User: The target is the ferrous iron transporter FeoA-like domain-containing protein from Methanocalculus: MSPPDPLPIPLDTVITGEKARVVSVRAKGQLRKRLLEMGIIPGAIIESIRVAPLGDPVEFRVKGYNLSIRKGDASCIEVVMEVE

The starting nanobody binder, numbered sequentially along its chain: QVKLQESGGGLVQPGGSLRLSCASSVPLYRIPQMGWYRQAPGKQRELVAGINRVSGTKYADSVKGRFTISRDDAKNTVFLQMNSLTTEDTAVYYCNAQLSVNGLAKDYWGQGTQVTVSS

Computed backbone of the complex, before any changes:
């Protein structure tokens, strides 16, 4: 039995090794366009791979490819943890 | 793997208060979401309160204003402060944690603690 309606968290708070599912993208303008073009859309599964040595940016895996997103940009992406 | 241990239940008169604790065997930062659920005899288990990794909270309508969920990361413990209790709050209260295993979240449950509100 699992919580039926988990509270989303910002993507920048997902820690290394966790997989999350995108709920919404709160970014606007050019940032929003870039995120959507990269496949960061509601329902997408994102895995946190590693954090750069200085703590930013964070490397994620989306649809089989890796990309780096600064924490400030990642904070615009709301996610829930991916479940089995 | 992860163990959740509830405590703080008991018998209390209507209008009284109880504080439930849920101790986790793992650090709370590893737990994206925790919550309290309850199950009264003959009823389905229902969400009472939830708290996420960034201390966002949610409550069932029936407990808003009376119950408060909180966390203490140093103690690996989540609390449920229950005030203004009524007989309708009588149930077994369960702690739940959603913890990532191999990247995917699984739910873990405690054994439950009985809360009985009676005059």
């Amino acid at each position: 039995m699992s919580p039926p309606d988990p509270l989303p968290i910002p993507l920048d708070t997902v820690i290394t090794g966790e997989k999350a599912r995108v709920v919404s993208v709160r970014a606007k303008g050019q940032l929003r366009k870039r995120l959507l073009e990269m496949g960061i859309i509601p329902g997408a599964i994102i895995e946190s791979i590693r954090v750069a040595p200085l703590g930013d940016p964070v490397e994620f895996r989306v649809k089989g490819y890796n990309l780096s997103i600064r924490k400030g940009d990642a904070s615009c992406i709301e996610v829930v943890m991916e479940v089995e | 793997q992860v163990k959740l241990q509830e405590s703080g239940g008991g018998l209390v008169q209507p209008g009284g208060s109880l504080r439930l604790s849920c101790a986790s065997s793992v650090p709370l930062y590893r737990i994206p979401q925790m919550g309290w659920y309850r199950q009264a005899p003959g009823k389905q288990r229902e969400l009472v309160a939830g708290i996420n990794r960034v201390s966002g909270t949610k409550y069932a309508d029936s407990v808003k204003g009376r119950f408060t969920i909180s966390r203490d990361d140093a103690k690996n413990t989540v609390f449920l402060q229950m005030n203004s209790l009524t007989t309708e709050d009588t149930a077994v209260y369960y702690c739940n944690a959603q913890l990532s295993v191999n990247g995917l979240a699984k739910d873990y449950w405690g054994q439950g603690t009985q809360v009985t509100v009676s005059s």

Model: All structures and binding changes here are computed predictions, not measurements.

User: Would the binder mutations p.Pro32Gly and p.Gly103Asp tighten or loosen the grip on the target?

Model: Loosen it greatly, the predictions say, so the starting design stays. Originally, Pro32 in CDR1 rests against target Met81, and Gly103 in CDR3 makes a backbone hydrogen bond with target Lys19. The variant has no reliable pose. Glycine may make CDR1 too flexible, or aspartate may crowd the backbone pairing.

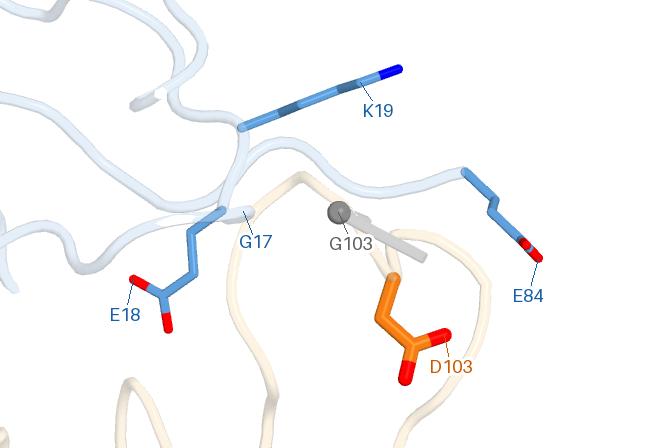
p.Gly103Asp overlaid on the earlier pose near target Glu18 and Lys19, with the old residue gray, the new one orange and the target blue. Dashes in these pictures mark polar contacts in a single prediction; the text follows the consensus of the predictions, so the two can differ.

User: How would p.Gln98Leu with p.Asp107Asn change the interaction?

Model: It would strengthen it, as modelled, making this the best design so far. In CDR3, Gln98 only grazes target Met81 and Val83, whereas leucine settles against target Pro6 and Met81, nonpolar partners that plausibly suit it. Asn107 trades aspartate's contacts with target Ser2 and Pro3 for one with Pro4. Binder Ala105 also gains a backbone hydrogen bond with target Glu84. Neither mutation can take sole credit.

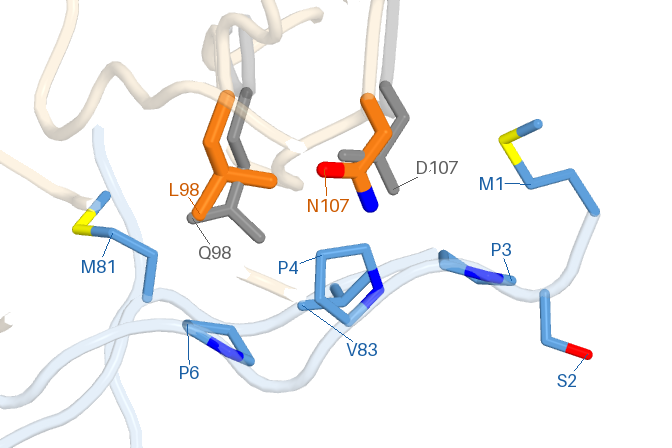
p.Gln98Leu and p.Asp107Asn with target Ser2, Pro3, Pro4, Pro6 and Met81.

User: Is a variant adding p.Gln33Glu and p.Lys58Arg better, worse or a tie?

Model: Better, by prediction, and both mutations carry forward. Glu33 in CDR1 keeps glutamine's hydrogen bond to the backbone of target Leu7, though it loses contact with Pro6. In CDR2, Lys58 by this stage only leans on target Leu7. Arginine also reaches target Pro4 and hydrogen bonds to the Asp5 backbone. Its longer reach and extra hydrogen bond donors may explain the gain.

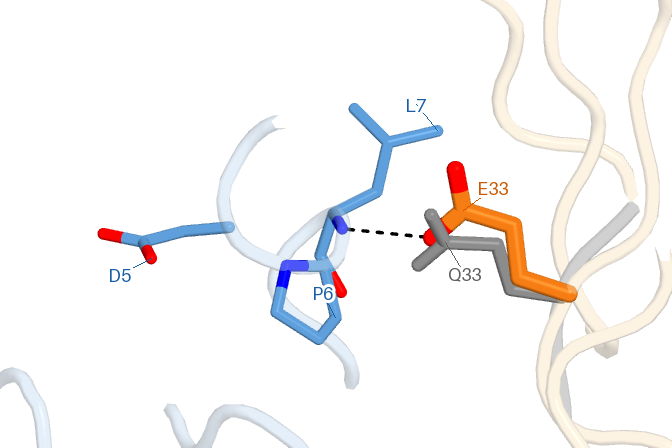
p.Gln33Glu beside target Asp5, Pro6 and Leu7.

User: Would p.Arg58Lys with p.Ala105Val tighten or loosen the grip?

Model: Loosen it sharply in the prediction, with no dependable pose. Arg58 holds target Pro4, Asp5 and Leu7, while Ala105 pairs its backbone with target Glu82 and Glu84 and touches Val83. Earlier designs dock with Lys58, so suspicion leans toward valine, whose branch close to the backbone could disturb that pairing.

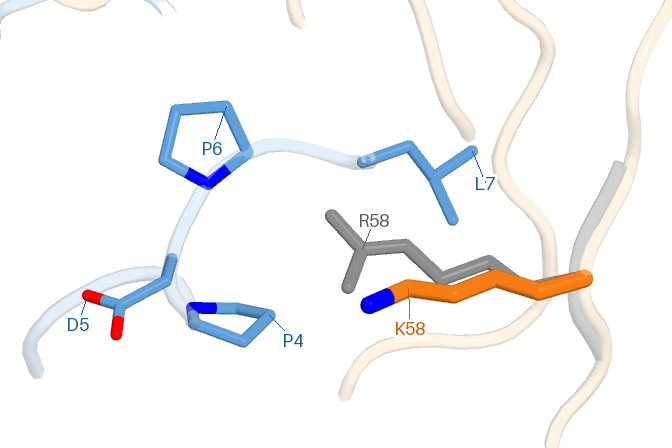
p.Arg58Lys overlaid on the earlier pose, near target Pro4, Asp5 and Leu7.

User: What would p.Asn52Asp and p.Gly103Trp do to the interaction?

Model: They would weaken it greatly, as computed, leaving no trustworthy pose. Asn52 in CDR2 lies against target Leu7 and Ile9 and hydrogen bonds to the Pro8 backbone. Aspartate lacks the amide donor and puts charge beside nonpolar residues. Tryptophan, meanwhile, adds great bulk where Gly103 meets target Lys19. Either could be responsible.

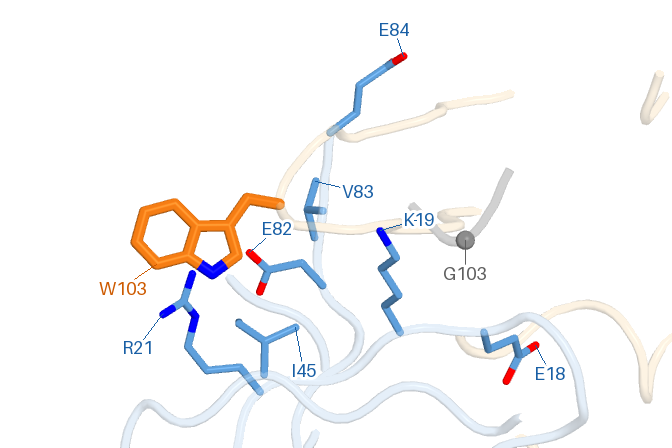
p.Gly103Trp overlaid on the earlier pose, near target Glu18, Lys19 and Glu82.

User: How would you tag p.Arg53Gly with p.Gly103Val: better, worse or tie?

Model: Far worse, by prediction, with no convincing placement. Arg53 in CDR2 hydrogen bonds to the backbone of target Thr13, lies against Thr13 and Ile15, and forms a salt bridge with Glu18. Glycine removes that whole side chain. Valine may also crowd the approach to target Lys19, although position 103 never changes alone.

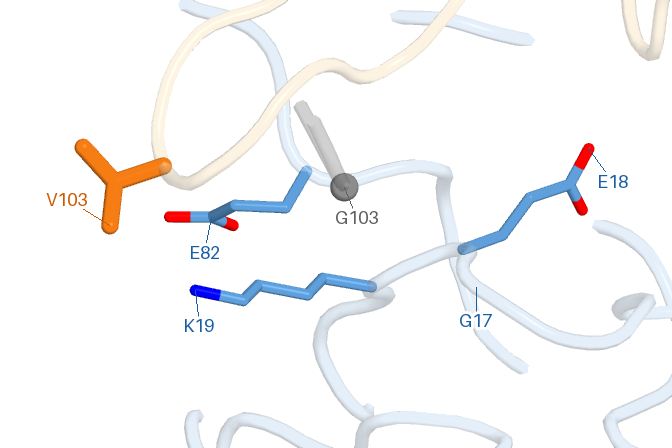
p.Gly103Val overlaid on the earlier pose, near target Gly17, Glu18 and Lys19.

User: Do p.Arg53Trp and p.Arg58Met tighten or loosen the hold?

Model: They loosen it severely in the model, and the pose becomes uncertain. Tryptophan cannot reproduce Arg53's salt bridge with target Glu18, and methionine's side chain cannot donate a hydrogen bond to target Asp5. Hydrophobic bulk seems a poor substitute for at least one of these arginines.

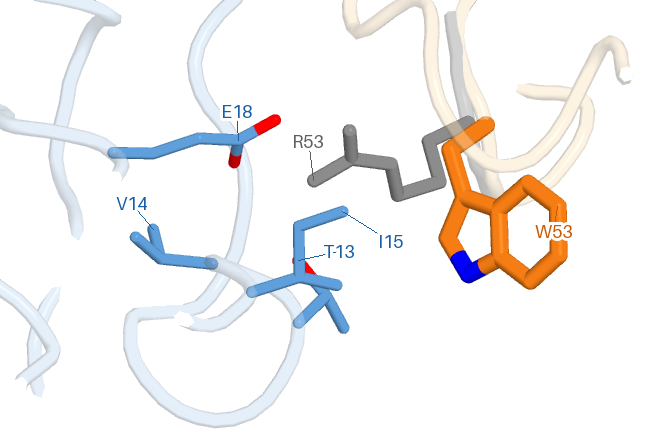
p.Arg53Trp overlaid on the earlier pose, near target Thr13, Ile15 and Glu18.

User: How would p.Gly56Thr with p.Lys106Arg change the interaction?

Model: It is predicted to strengthen it, and this becomes the best design so far. Position 56 in CDR2 only brushes target Leu7, as glycine or threonine. In CDR3, Lys106 simply rests against target Glu84, whereas arginine forms a salt bridge with it. That charge pair is the likelier source of the gain, which comes despite binder Ser100 losing contact with target Glu18.

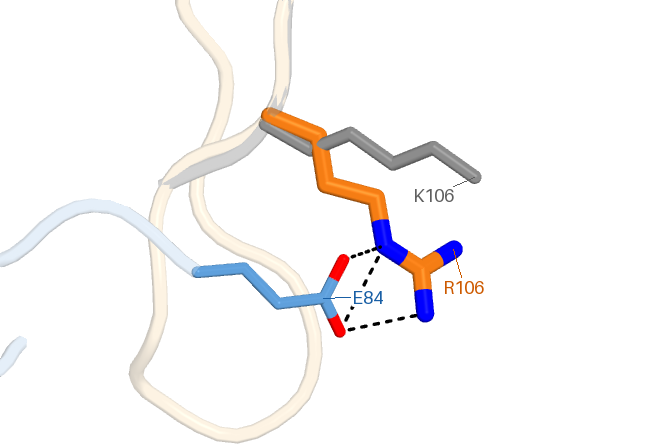
p.Lys106Arg beside target Glu84.

User: Better, worse or tie for p.Pro32Tyr with p.Leu99Arg?

Model: A predicted tie, so neither is kept. Pro32 touches only target Met81, while tyrosine spreads across Pro6, Leu7, Ile9, Val80 and Met81 and hydrogen bonds to the Leu7 backbone. Position 99 in CDR3 has no lasting contact either way. However, binder Gly103 loses its bond to target Lys19, and binder Tyr37 and Asn107 let go of target Pro3. Those losses may cancel the added packing.

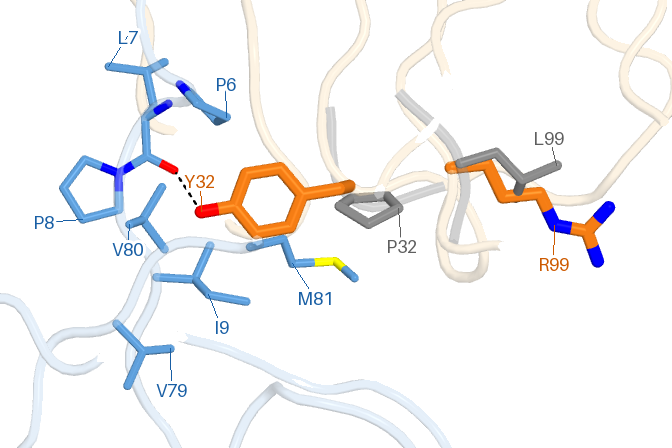
p.Pro32Tyr and p.Leu99Arg with target Pro6, Leu7, Ile9, Val80 and Met81.

User: Would p.Glu33Leu and p.Leu104Arg tighten or loosen the grip?

Model: Loosen it drastically, as modelled, with no secure pose. Leucine has no polar group to maintain Glu33's hydrogen bond with target Leu7. Leu104 in CDR3 lies against target Glu82 and Glu84, so arginine might seem attractive there. Nearby opposite charges help only if the geometry fits, though, and target Lys19 is also close.

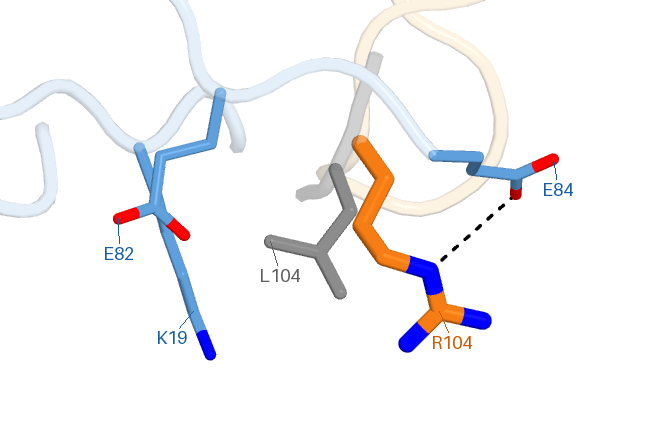
p.Leu104Arg near target Lys19, Glu82 and Glu84.

User: What happens to the interaction with p.Tyr29Phe and p.Pro32Tyr?

Model: It is expected to weaken greatly, and no reliable pose emerges. Tyr29 in CDR1 only skims target Ile15, and Pro32 rests on target Met81. Tyr32 is tolerated alongside Arg99, so the lost hydroxyl at 29, or this particular combination, may unsettle the loop. The contacts don't explain it.

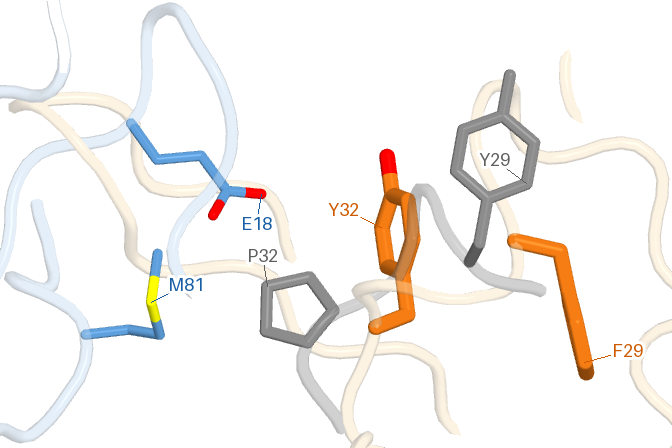
p.Tyr29Phe and p.Pro32Tyr overlaid on the earlier pose, near target Glu18 and Met81.

User: Which tag fits p.Arg53Asp with p.Arg106Tyr: better, worse or tie?

Model: Worse, by a wide predicted margin, with no credible pose. The two arginines form salt bridges with target Glu18 and Glu84, respectively. Aspartate would face Glu18 with a like charge, and tyrosine offers Glu84 no countercharge. Losing both pairs plausibly accounts for the drop.

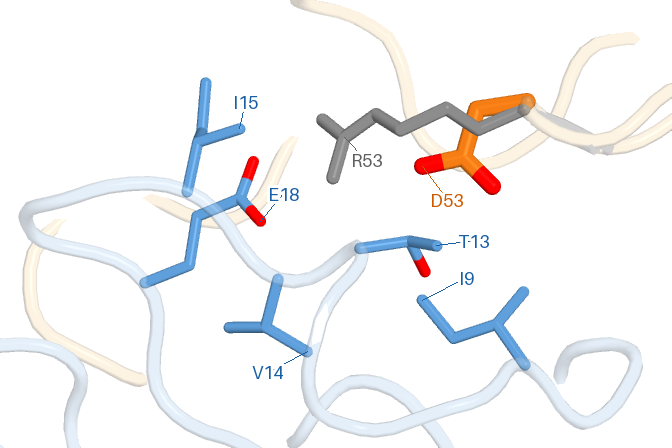
p.Arg53Asp overlaid on the earlier pose, near target Thr13, Ile15 and Glu18.

User: Is the grip tighter or looser with p.Arg30Lys and p.Arg106Asn?

Model: Much looser in the prediction, and the binder shifts position. Arg30 in CDR1 grazes target Ile15 and Glu18, while Arg106 pairs with Glu84. Neither replacement keeps a steady contact, and framework Tyr37 loses target Pro3. Short, neutral asparagine cannot make the salt bridge, which is probably the larger loss.

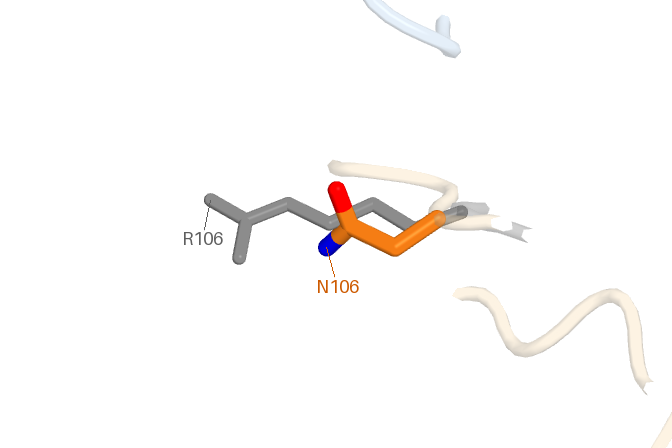
p.Arg106Asn, with the old binder overlaid on the new pose and no target residue close enough to draw.

User: How would p.Ala105Leu with p.Arg106Lys change the interaction?

Model: It would weaken it, as computed. Leu105 keeps alanine's backbone bonds to target Glu82 and Glu84 and extends its packing from Val83 to Pro6, Met81 and Glu82. But Lys106 scarcely reaches target Glu84, so the salt bridge goes, as do binder Gly103's bond to target Lys19 and binder Asn107's contact with target Pro3. Positive charge alone seems insufficient at 106.

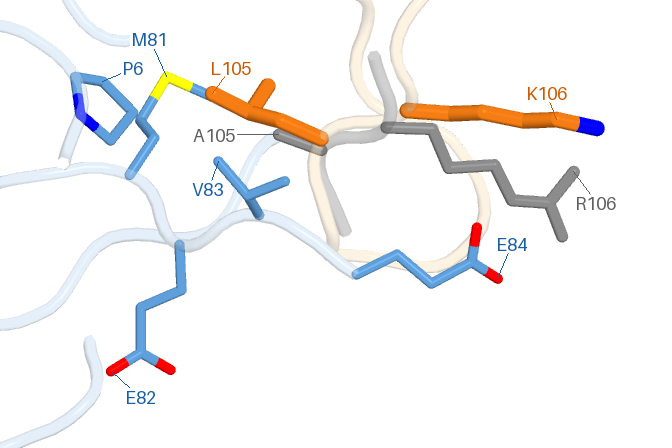
p.Ala105Leu and p.Arg106Lys with target Pro6, Met81, Glu82, Val83 and Glu84.

User: Do p.Asn52Ile and p.Thr56Ile come out better, worse or tied?

Model: Far worse in the model, with no dependable pose. Isoleucine might suit Asn52's neighbours, target Leu7 and Ile9, but its side chain cannot hydrogen bond to the Pro8 backbone. Aspartate lacks that donor too, which suggests the amide matters. Thr56 hardly meets target Leu7, though its replacement could still affect the loop.

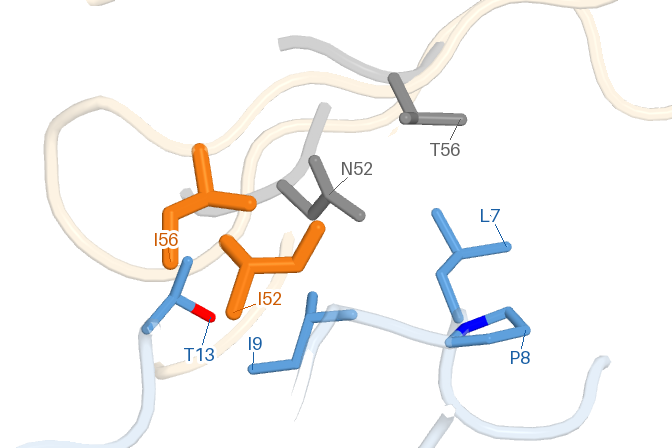
p.Asn52Ile and p.Thr56Ile near target Leu7, Pro8, Ile9 and Thr13.

User: Would p.Arg30Lys with p.Arg53Ser tighten or loosen the grip?

Model: Loosen it greatly, by prediction, leaving the placement unresolved. Serine is uncharged and probably too short to span target Thr13, Ile15 and Glu18 as Arg53 does. Arg30's contacts are marginal, but Lys30 also appears in another much weaker variant, so it cannot be assumed harmless.

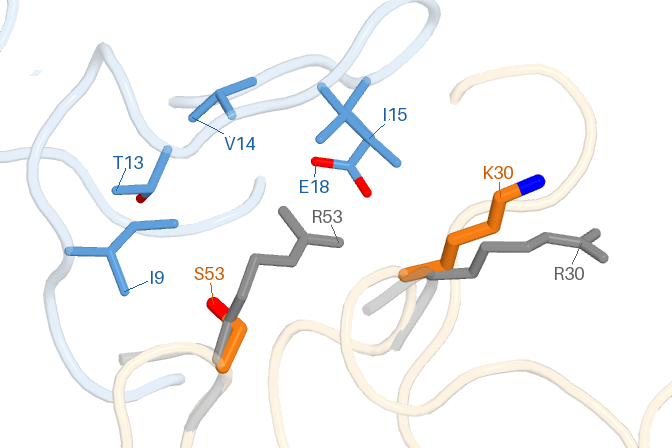
p.Arg30Lys and p.Arg53Ser overlaid on the earlier pose, near target Thr13, Ile15 and Glu18.

User: How would the interaction respond to p.Pro32Ala and p.Arg58Tyr?

Model: It would weaken greatly, as modelled. Ala32 still touches target Met81, as proline does. Tyr58, however, makes no lasting contact, giving up arginine's hold on target Asp5 and Leu7, and binder Tyr37 loses target Pro3. That points toward position 58, although alanine could also relax CDR1.

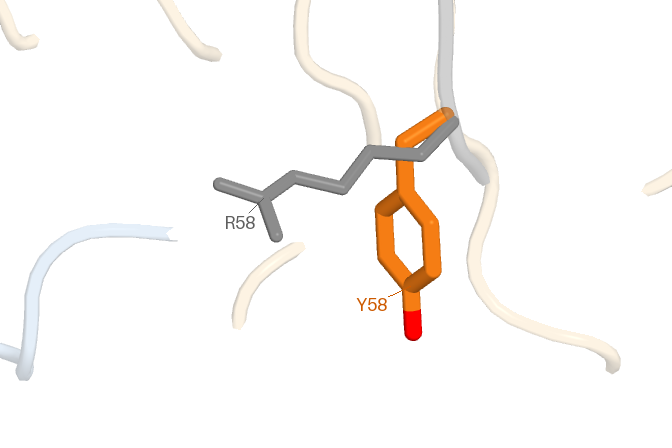
p.Arg58Tyr, with the old binder overlaid on the new pose and no target residue close enough to draw.

User: Tag p.Thr56Tyr with p.Ala105Leu: better, worse or tie?

Model: Worse, the predictions say. Tyr56 adds only glancing contacts with target Pro8 and Pro10 to threonine's brush with Leu7. Leu105 again packs more widely than alanine, reaching target Pro6 and Met81. Yet binder Asn52 and Gly103 lose their hydrogen bonds to target Pro8 and Lys19, and binder Leu98 loses target Pro6. Both Leu105 variants lose the Lys19 bond, suggesting that the larger side chain displaces CDR3.

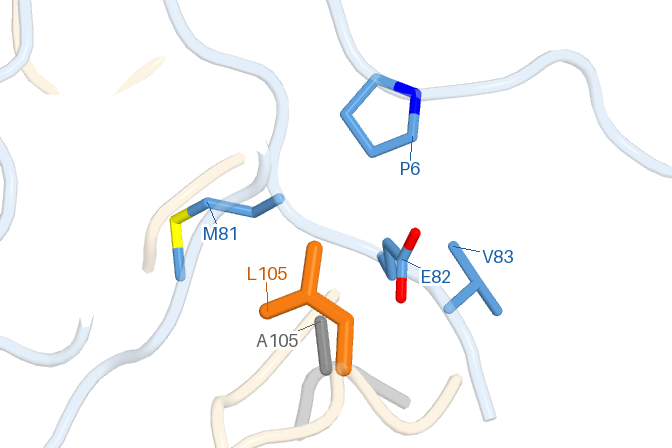
p.Ala105Leu among target Pro6, Met81, Glu82 and Val83.

User: Which design is best overall?

Model: The one carrying p.Gln33Glu, p.Gly56Thr, p.Lys58Arg, p.Gln98Leu, p.Lys106Arg and p.Asp107Asn. Its interface is modelled with confidence, and its predicted binding is far better than the starting design's.

Its sequence: QVKLQESGGGLVQPGGSLRLSCASSVPLYRIPEMGWYRQAPGKQRELVAGINRVSTTRYADSVKGRFTISRDDAKNTVFLQMNSLTTEDTAVYYCNALLSVNGLARNYWGQGTQVTVSS

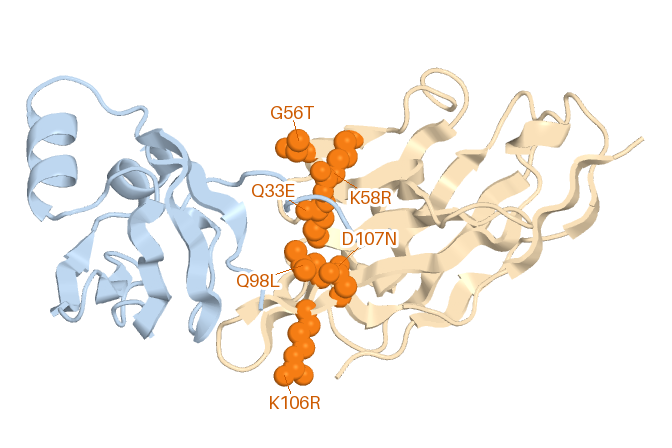
The whole final complex, with the target pale blue, the binder pale orange and the side chains that differ from the start as orange spheres.

User: What does this target want from a binder?

Model: The predictions favor hydrogen bonds to the target's backbone, flanked by well-placed arginines and modest nonpolar packing. Because mutations come in pairs, each position's preference is an inference.

Along the target's proline-rich N-terminal stretch, they favor polar side chains that reach the backbone: binder Glu33 to target Leu7, Asn52 to Pro8 and Arg58 to Asp5. Binder Leu98 covers target Pro6, while binder Tyr37, Asn107 and Trp109 gather around target Pro3.

At the acidic sites, they favor arginine at binder position 53 for target Glu18 and at 106 for target Glu84. In CDR3, small Gly103 and Ala105 suit backbone pairing with target Lys19, Glu82 and Glu84, with Leu104 packing between them.

They disfavor enlarging 103 or 105, replacing the arginines at 53, 58 or 106, and removing the hydrogen bonding groups at 33 or 52. Extra packing brings no predicted gain in the variants where it comes with the loss of existing backbone bonds.